Researcher: The target is transcription and mRNA export factor SUS1 from Chytridiomycetes: MFQDKNSLHSVIDQKLIRSGEKDRLKEYLRQRLIECGWRDQMKAYAKQVITSRPHEQLNVDDLIQEITPKGRAMVPENVKADLLLRIQKTLQEQDVS

The starting nanobody, numbered sequentially along the chain, is: QVQLVESGGGLVQAGGSLRLSCAASGFTFSTNVMWWYRQAPGKEREWVAAISENGSDKWYADSVKGRFTISRDNAKNTVYLQMNSLKPEDTAVYYCNVIKIGKTGGSDEYWGQGTQVTVSA

Modelled complex:
């Protein structure tokens, strides 16, 4: 049975959930982002956003919209590569069994 | 127009110290977070430190915590990076950076030309 790319992503996601590895991968990513300083970078950027806006124009949804694209851009490429490698290893272990 | 000029780089032996400076002009310095980055040959540029507009908050990459100290002098429009206990892996071009956020939410990044720091074994 052939599946499109969106169906493959859903199958991969369900495999990660069923094996309990999705939560482990999330915790791994969280720890790596803290270790590489991403969390502190984001705190500093959020400070700049807050300081740059008039007080009466600041709300949480606007802040999130301003911060989210910058946060994605600040993730180091080696962290992304390491996460991908761990996902691939997890999927290979399921296929072997 | 925004200008950022780094200085204070040079050649130093491992275990030594350097103090970098970044002179800023063309924007309201005292209302902006200031940033330090570095880039070694063949590597992606990496964040080093940041300091809040009044200096009350300071943030550091784990690789430099306890060795580097960021500071600022708003009367001189200057941000500093005191680098102690230098290691060969600290060898890089060091850049200061500011991100100006527009009223409509857009942002512009400005970078200096950089100052070379070389740490010999």

Modeller: All structures and effects on binding here are computed predictions, not measurements.

Researcher: The first mutant has W35F and A50H. Binder W35 packs against target Q41, A44 and Y45, while A50 grazes target A44. What happens?

Modeller: The pair is predicted to be very harmful, leaving no reliable pose. A smaller ring may cover less of the helix, or histidine may crowd target A44.

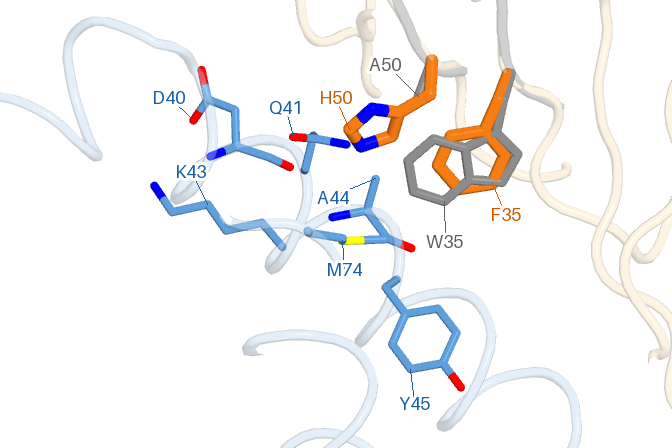
W35F and A50H overlaid on the earlier pose near target Q41, A44 and Y45, with old side chains gray, new ones orange and target residues blue. Dashes in these pictures mark polar contacts in a single prediction; only those that persist from model to model count as bonds in the text.

Researcher: What about N32R, V33Y, A50Y and S107D? V33 packs on target Q48 and makes a backbone hydrogen bond to it. N32, A50 and S107 brush target Q48, A44 and Y45, respectively.

Modeller: Together they are predicted to be severely harmful. The placement becomes uncertain, perhaps because two tyrosines need too much room.

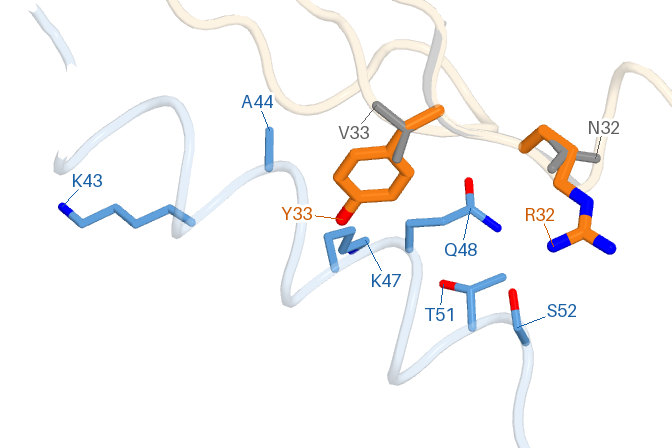
V33Y and N32R overlaid on the earlier pose near target A44 and Q48.

Researcher: And V33T, E53G, I99L and I101P? V33 holds target Q48, E53 rests on target T51, I99 on target Y45, and I101 on target Y45, Q48, V49 and S52.

Modeller: This mutant is predicted to be very harmful and has no dependable pose. Proline might distort CDR3, though no edit is isolated.

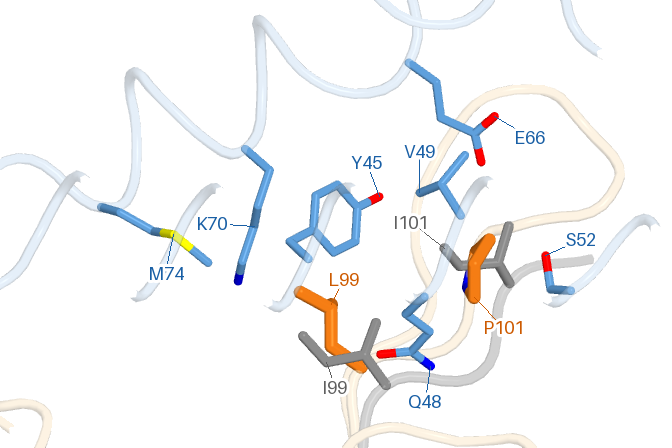
I101P and I99L beside target Y45, Q48 and V49.

Researcher: Take V33P, E53W, I101V and G105Q. V33, E53 and I101 have those same contacts, and G105 skims target E66.

Modeller: Serious harm is predicted, with no clear placement. Proline lacks a backbone NH and valine is shorter than isoleucine, so either could loosen the fit around target Q48.

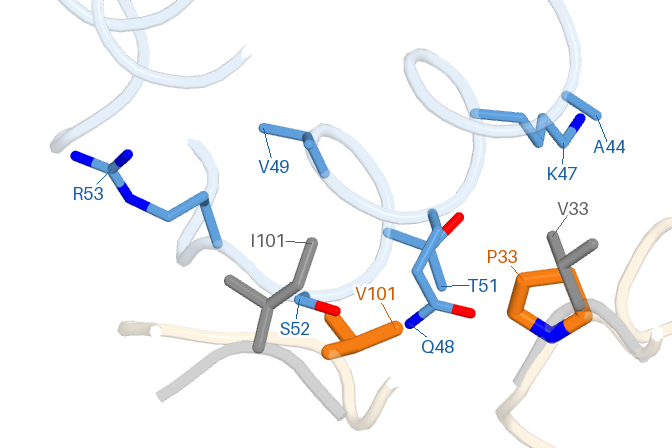
I101V and V33P overlaid on the earlier pose near target Q48 and V49.

Researcher: How do N32W and G105N fare? The old residues only graze target Q48 and E66, respectively.

Modeller: They are predicted to be harmful. W32 packs on target Q48, while N105 finds no lasting partner. The contacts don't explain the loss, though CDR3 may miss glycine's flexibility.

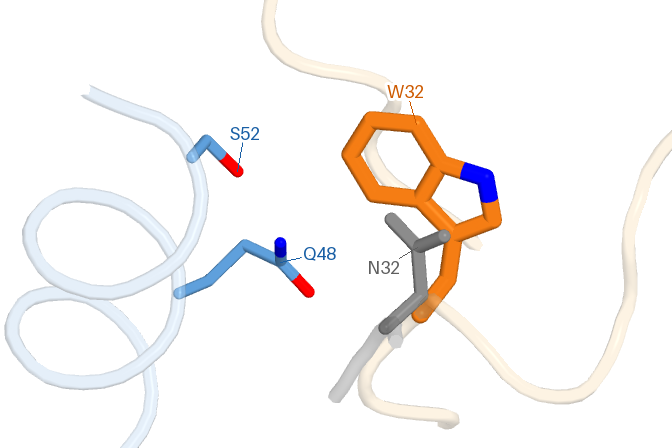
N32W beside target Q48 and S52.

Researcher: Consider T31S, V33Q, S52Y and K103V. V33 holds target Q48 and binder S52 lies against target K47. T31 brushes target Q48 and T51, and K103 target R53.

Modeller: The set is predicted to be very harmful, and no trustworthy pose emerges. Larger side chains at 33 and 52 may crowd the helix.

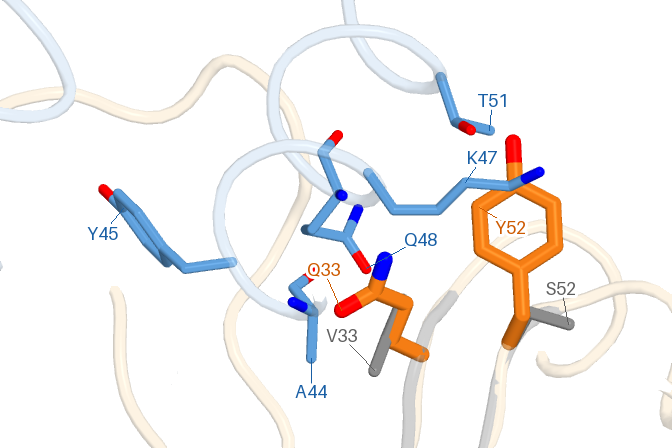
V33Q and S52Y overlaid on the earlier pose near target K47 and Q48.

Researcher: What of N32Q with E53W? N32 lightly meets target Q48, and E53 packs on target T51.

Modeller: Both together are predicted to be highly harmful, with the pose unresolved. Tryptophan may fit poorly beside target T51, but it never appears alone.

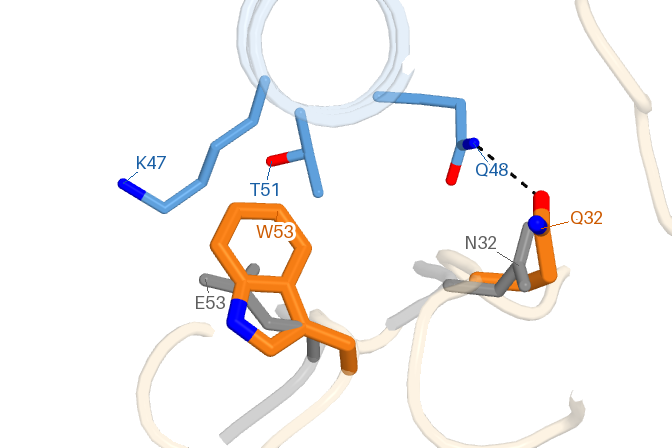
E53W and N32Q beside target K47, Q48 and T51.

Researcher: Now S52G, D57L, I99E and E109M. Binder S52 packs on target K47 and I99 on target Y45. D57 and E109 form salt bridges with target K47 and K70, respectively.

Modeller: These are predicted to be very harmful, and no pose is convincing. Removing both lysines' partners while putting a charge against an aromatic ring probably costs too much.

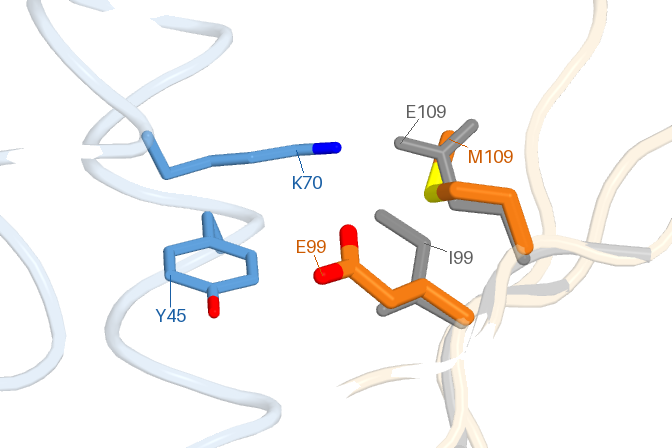
I99E and E109M overlaid on the earlier pose near target Y45 and K70.

Researcher: And A50P, G105A, S107Y and E109D? The first three graze target A44, E66 and Y45, in that order, and E109 pairs with target K70.

Modeller: The prediction is severe harm, without a reliable placement. Proline could disturb the binder's strand, and the shorter aspartate might not reach target K70.

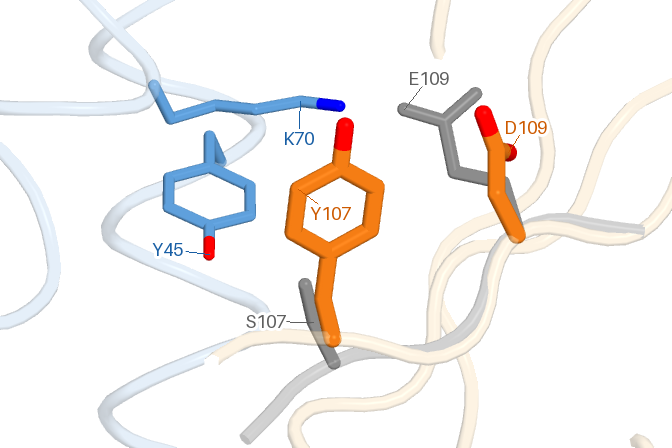
S107Y and E109D overlaid on the earlier pose near target Y45 and K70.

Researcher: What about V33T with I101L? V33 packs and hydrogen-bonds at target Q48, and I101 touches target Y45, Q48, V49 and S52.

Modeller: This pair is predicted to be helpful and becomes the best design so far. T33 keeps the packing but loses the hydrogen bond, while I99's backbone gains one to target Q48. L101 keeps all but target S52. Binder D57 adds packing on target K47, though binder D62 comes near the like-charged target D40. Similar sizes with new shapes may let the loops settle better; neither edit earns the credit alone.

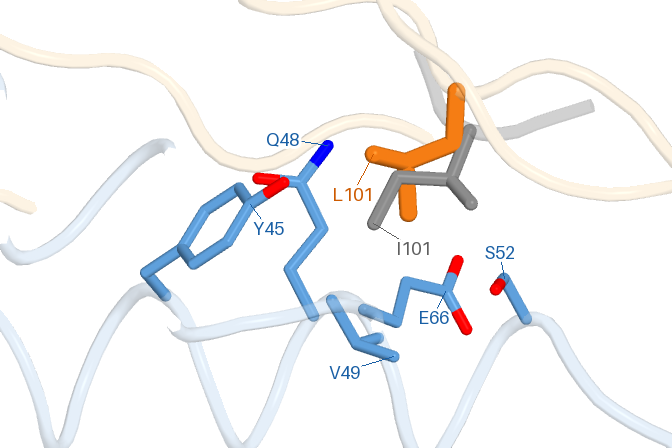
I101L beside target Y45, Q48 and V49.

Researcher: On that design, take S52Y and W59Q. Binder S52 now just brushes target K47, and W59 covers target D40, K43, A44 and K47.

Modeller: They are predicted to be very harmful. Y52 packs on target A44, K47 and Q48 and hydrogen-bonds to A44's backbone, but Q59 retains only target A44. Binder K65 loses its salt bridge to target D40, and W47 and I99 lose some packing. The new contacts probably cannot replace tryptophan's broad face.

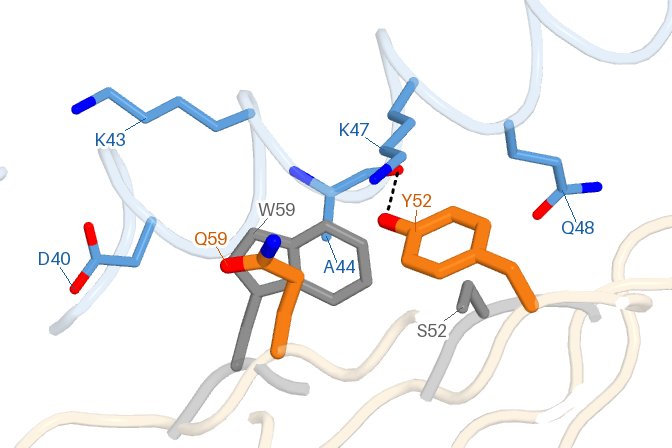
W59Q and S52Y beside target D40, K43, A44 and K47.

Researcher: And D57S with G102Y? D57 packs and forms a salt bridge with target K47, while G102's backbone hydrogen-bonds to target R53.

Modeller: Great harm is predicted. S57 still touches target K47 but has no charge, Y102 only skims target R53, and binder E44 leaves target P76. Losing two polar links is a likely cause.

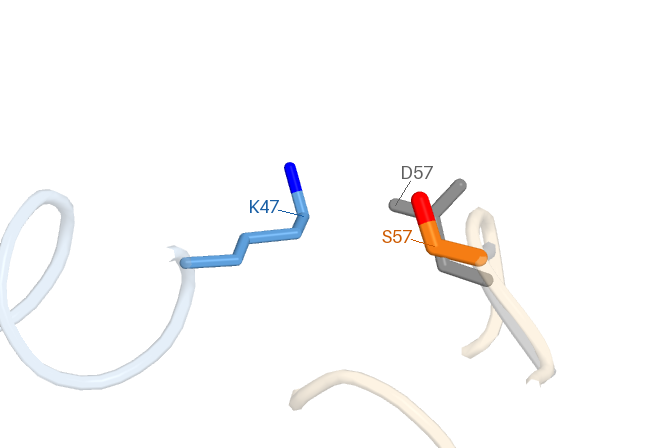
D57S beside target K47.

Researcher: How about T33Y, D57R, L101I and S107G? T33 packs on target Q48, D57 pairs with target K47, L101 covers target Y45, Q48 and V49, and S107 grazes target Y45 and K70.

Modeller: The mutant is predicted to be very harmful, with no settled pose. Arginine may repel target K47, and tyrosine may crowd position 33.

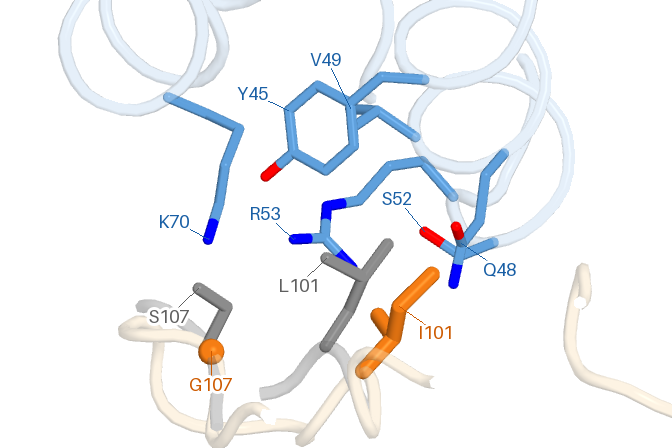
L101I and S107G overlaid on the earlier pose near target Y45, V49 and K70.

Researcher: Consider W35Y, D57W, G102D and S107W. W35 packs on target Q41, A44, Y45 and M74. D57 pairs with target K47, G102 bonds to target R53, and S107 brushes target Y45 and K70.

Modeller: These are predicted to be severely harmful, leaving the placement uncertain. A smaller central ring and an uncharged 57 are both plausible causes.

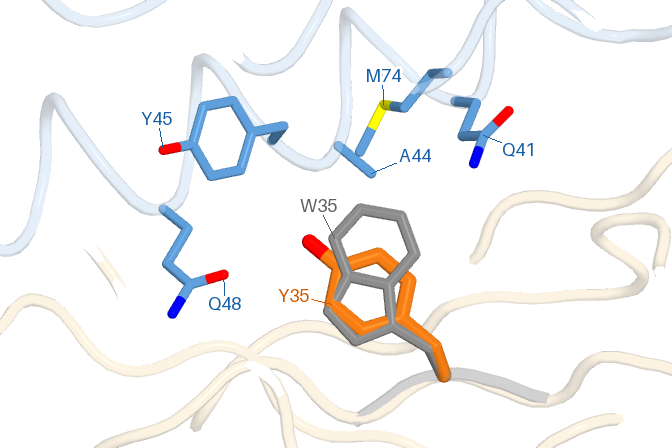
W35Y overlaid on the earlier pose near target Q41, A44, Y45 and M74.

Researcher: What about A50V, S52D, G102R and S107D? A50 grazes target A44, binder S52 target K47, and S107 target Y45 and K70. G102's backbone bonds to target R53.

Modeller: The set is predicted to be helpful, and all four join the best design so far. V50 packs on target A44, and D52 forms a salt bridge with target K47. D107 forms one with target K70 and hydrogen-bonds to target Y45, while R102 keeps the backbone bond. D57 and W59 stop packing on target K47, and D62 no longer sits near target D40. Better charge matching probably contributes, although S107D was also in an earlier mutant that fared badly.

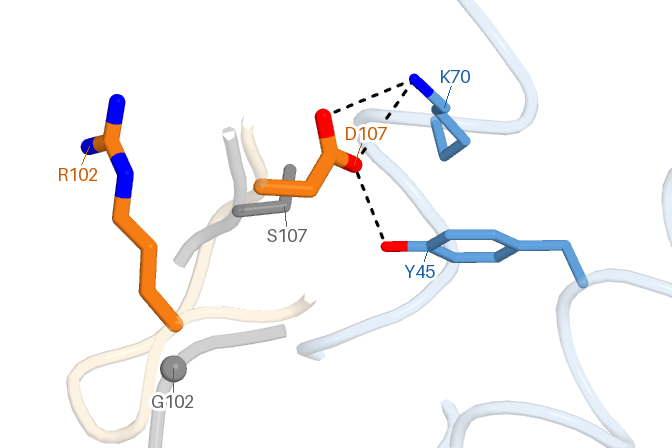
S107D and G102R, with target Y45 and K70.

Researcher: From there, take W35Y and D57M. W35 packs on target Q41, A44 and M74, and D57 pairs with target K47.

Modeller: The pair is predicted to be very harmful and yields no credible pose. Even with D52 present, the interface seems to need the tryptophan, the second acid, or both.

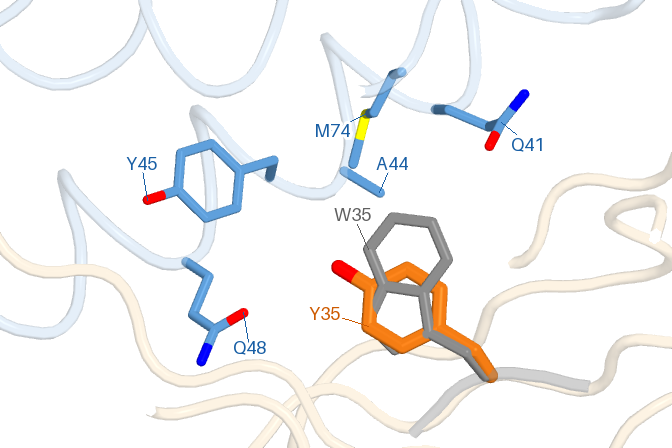
W35Y overlaid on the earlier pose near target Q41, A44 and M74.

Researcher: And W35N, W59R, I99H and D107Y? W35 has those same contacts, and W59 covers target D40 and A44. I99 packs on target Y45 and bonds to target Q48, while D107 links target Y45 and K70.

Modeller: Severe harm is predicted, with no dependable pose. Stripping out much of the hydrophobic surface along with a salt bridge is the likely reason.

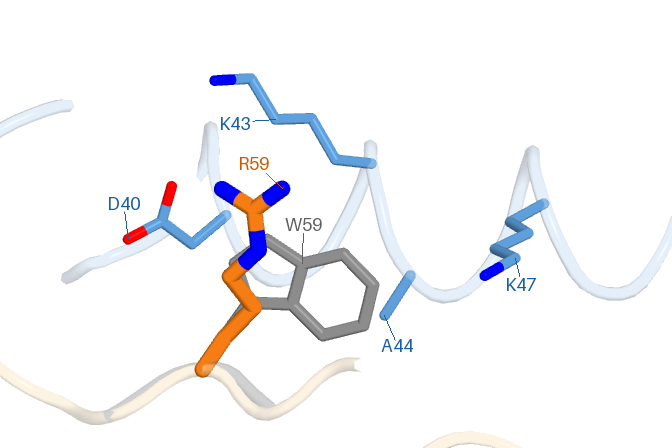
W59R overlaid on the earlier pose near target D40, K43, A44 and K47.

Researcher: Which design is best overall?

Modeller: The one carrying V33T, A50V, S52D, I101L, G102R and S107D. It is predicted to be far better than the start, with moderate confidence in its interface: QVQLVESGGGLVQAGGSLRLSCAASGFTFSTNTMWWYRQAPGKEREWVAVIDENGSDKWYADSVKGRFTISRDNAKNTVYLQMNSLKPEDTAVYYCNVIKLRKTGGDDEYWGQGTQVTVSA

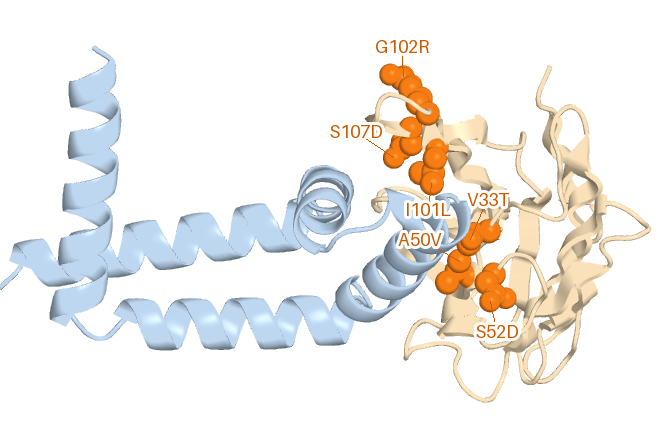
The final complex, with the target pale blue, the binder pale orange and side chains changed from the start as orange spheres.

Researcher: What does this target want from a binder?

Modeller: The predictions favor broad aromatic faces, binder W35, W47 and W59, over the target surface from G37 to A44. They favor aliphatic side chains at 50, 99 and 101 against target A44, Y45, Q48 and V49, and acids facing the lysines: D52 and D57 for target K47, D107 and E109 for target K70. Hydrogen bonds complete the fit, from binder Y37 to target Q41, E44 to the backbone of target E77 and N78, and the CDR3 backbone to target Q48 and R53.

They disfavor replacing W35 or W59, removing the charge at 57, adding bulk at 33 or 50, and introducing prolines at the interface. Because the edits came in groups, each of these lessons is an inference.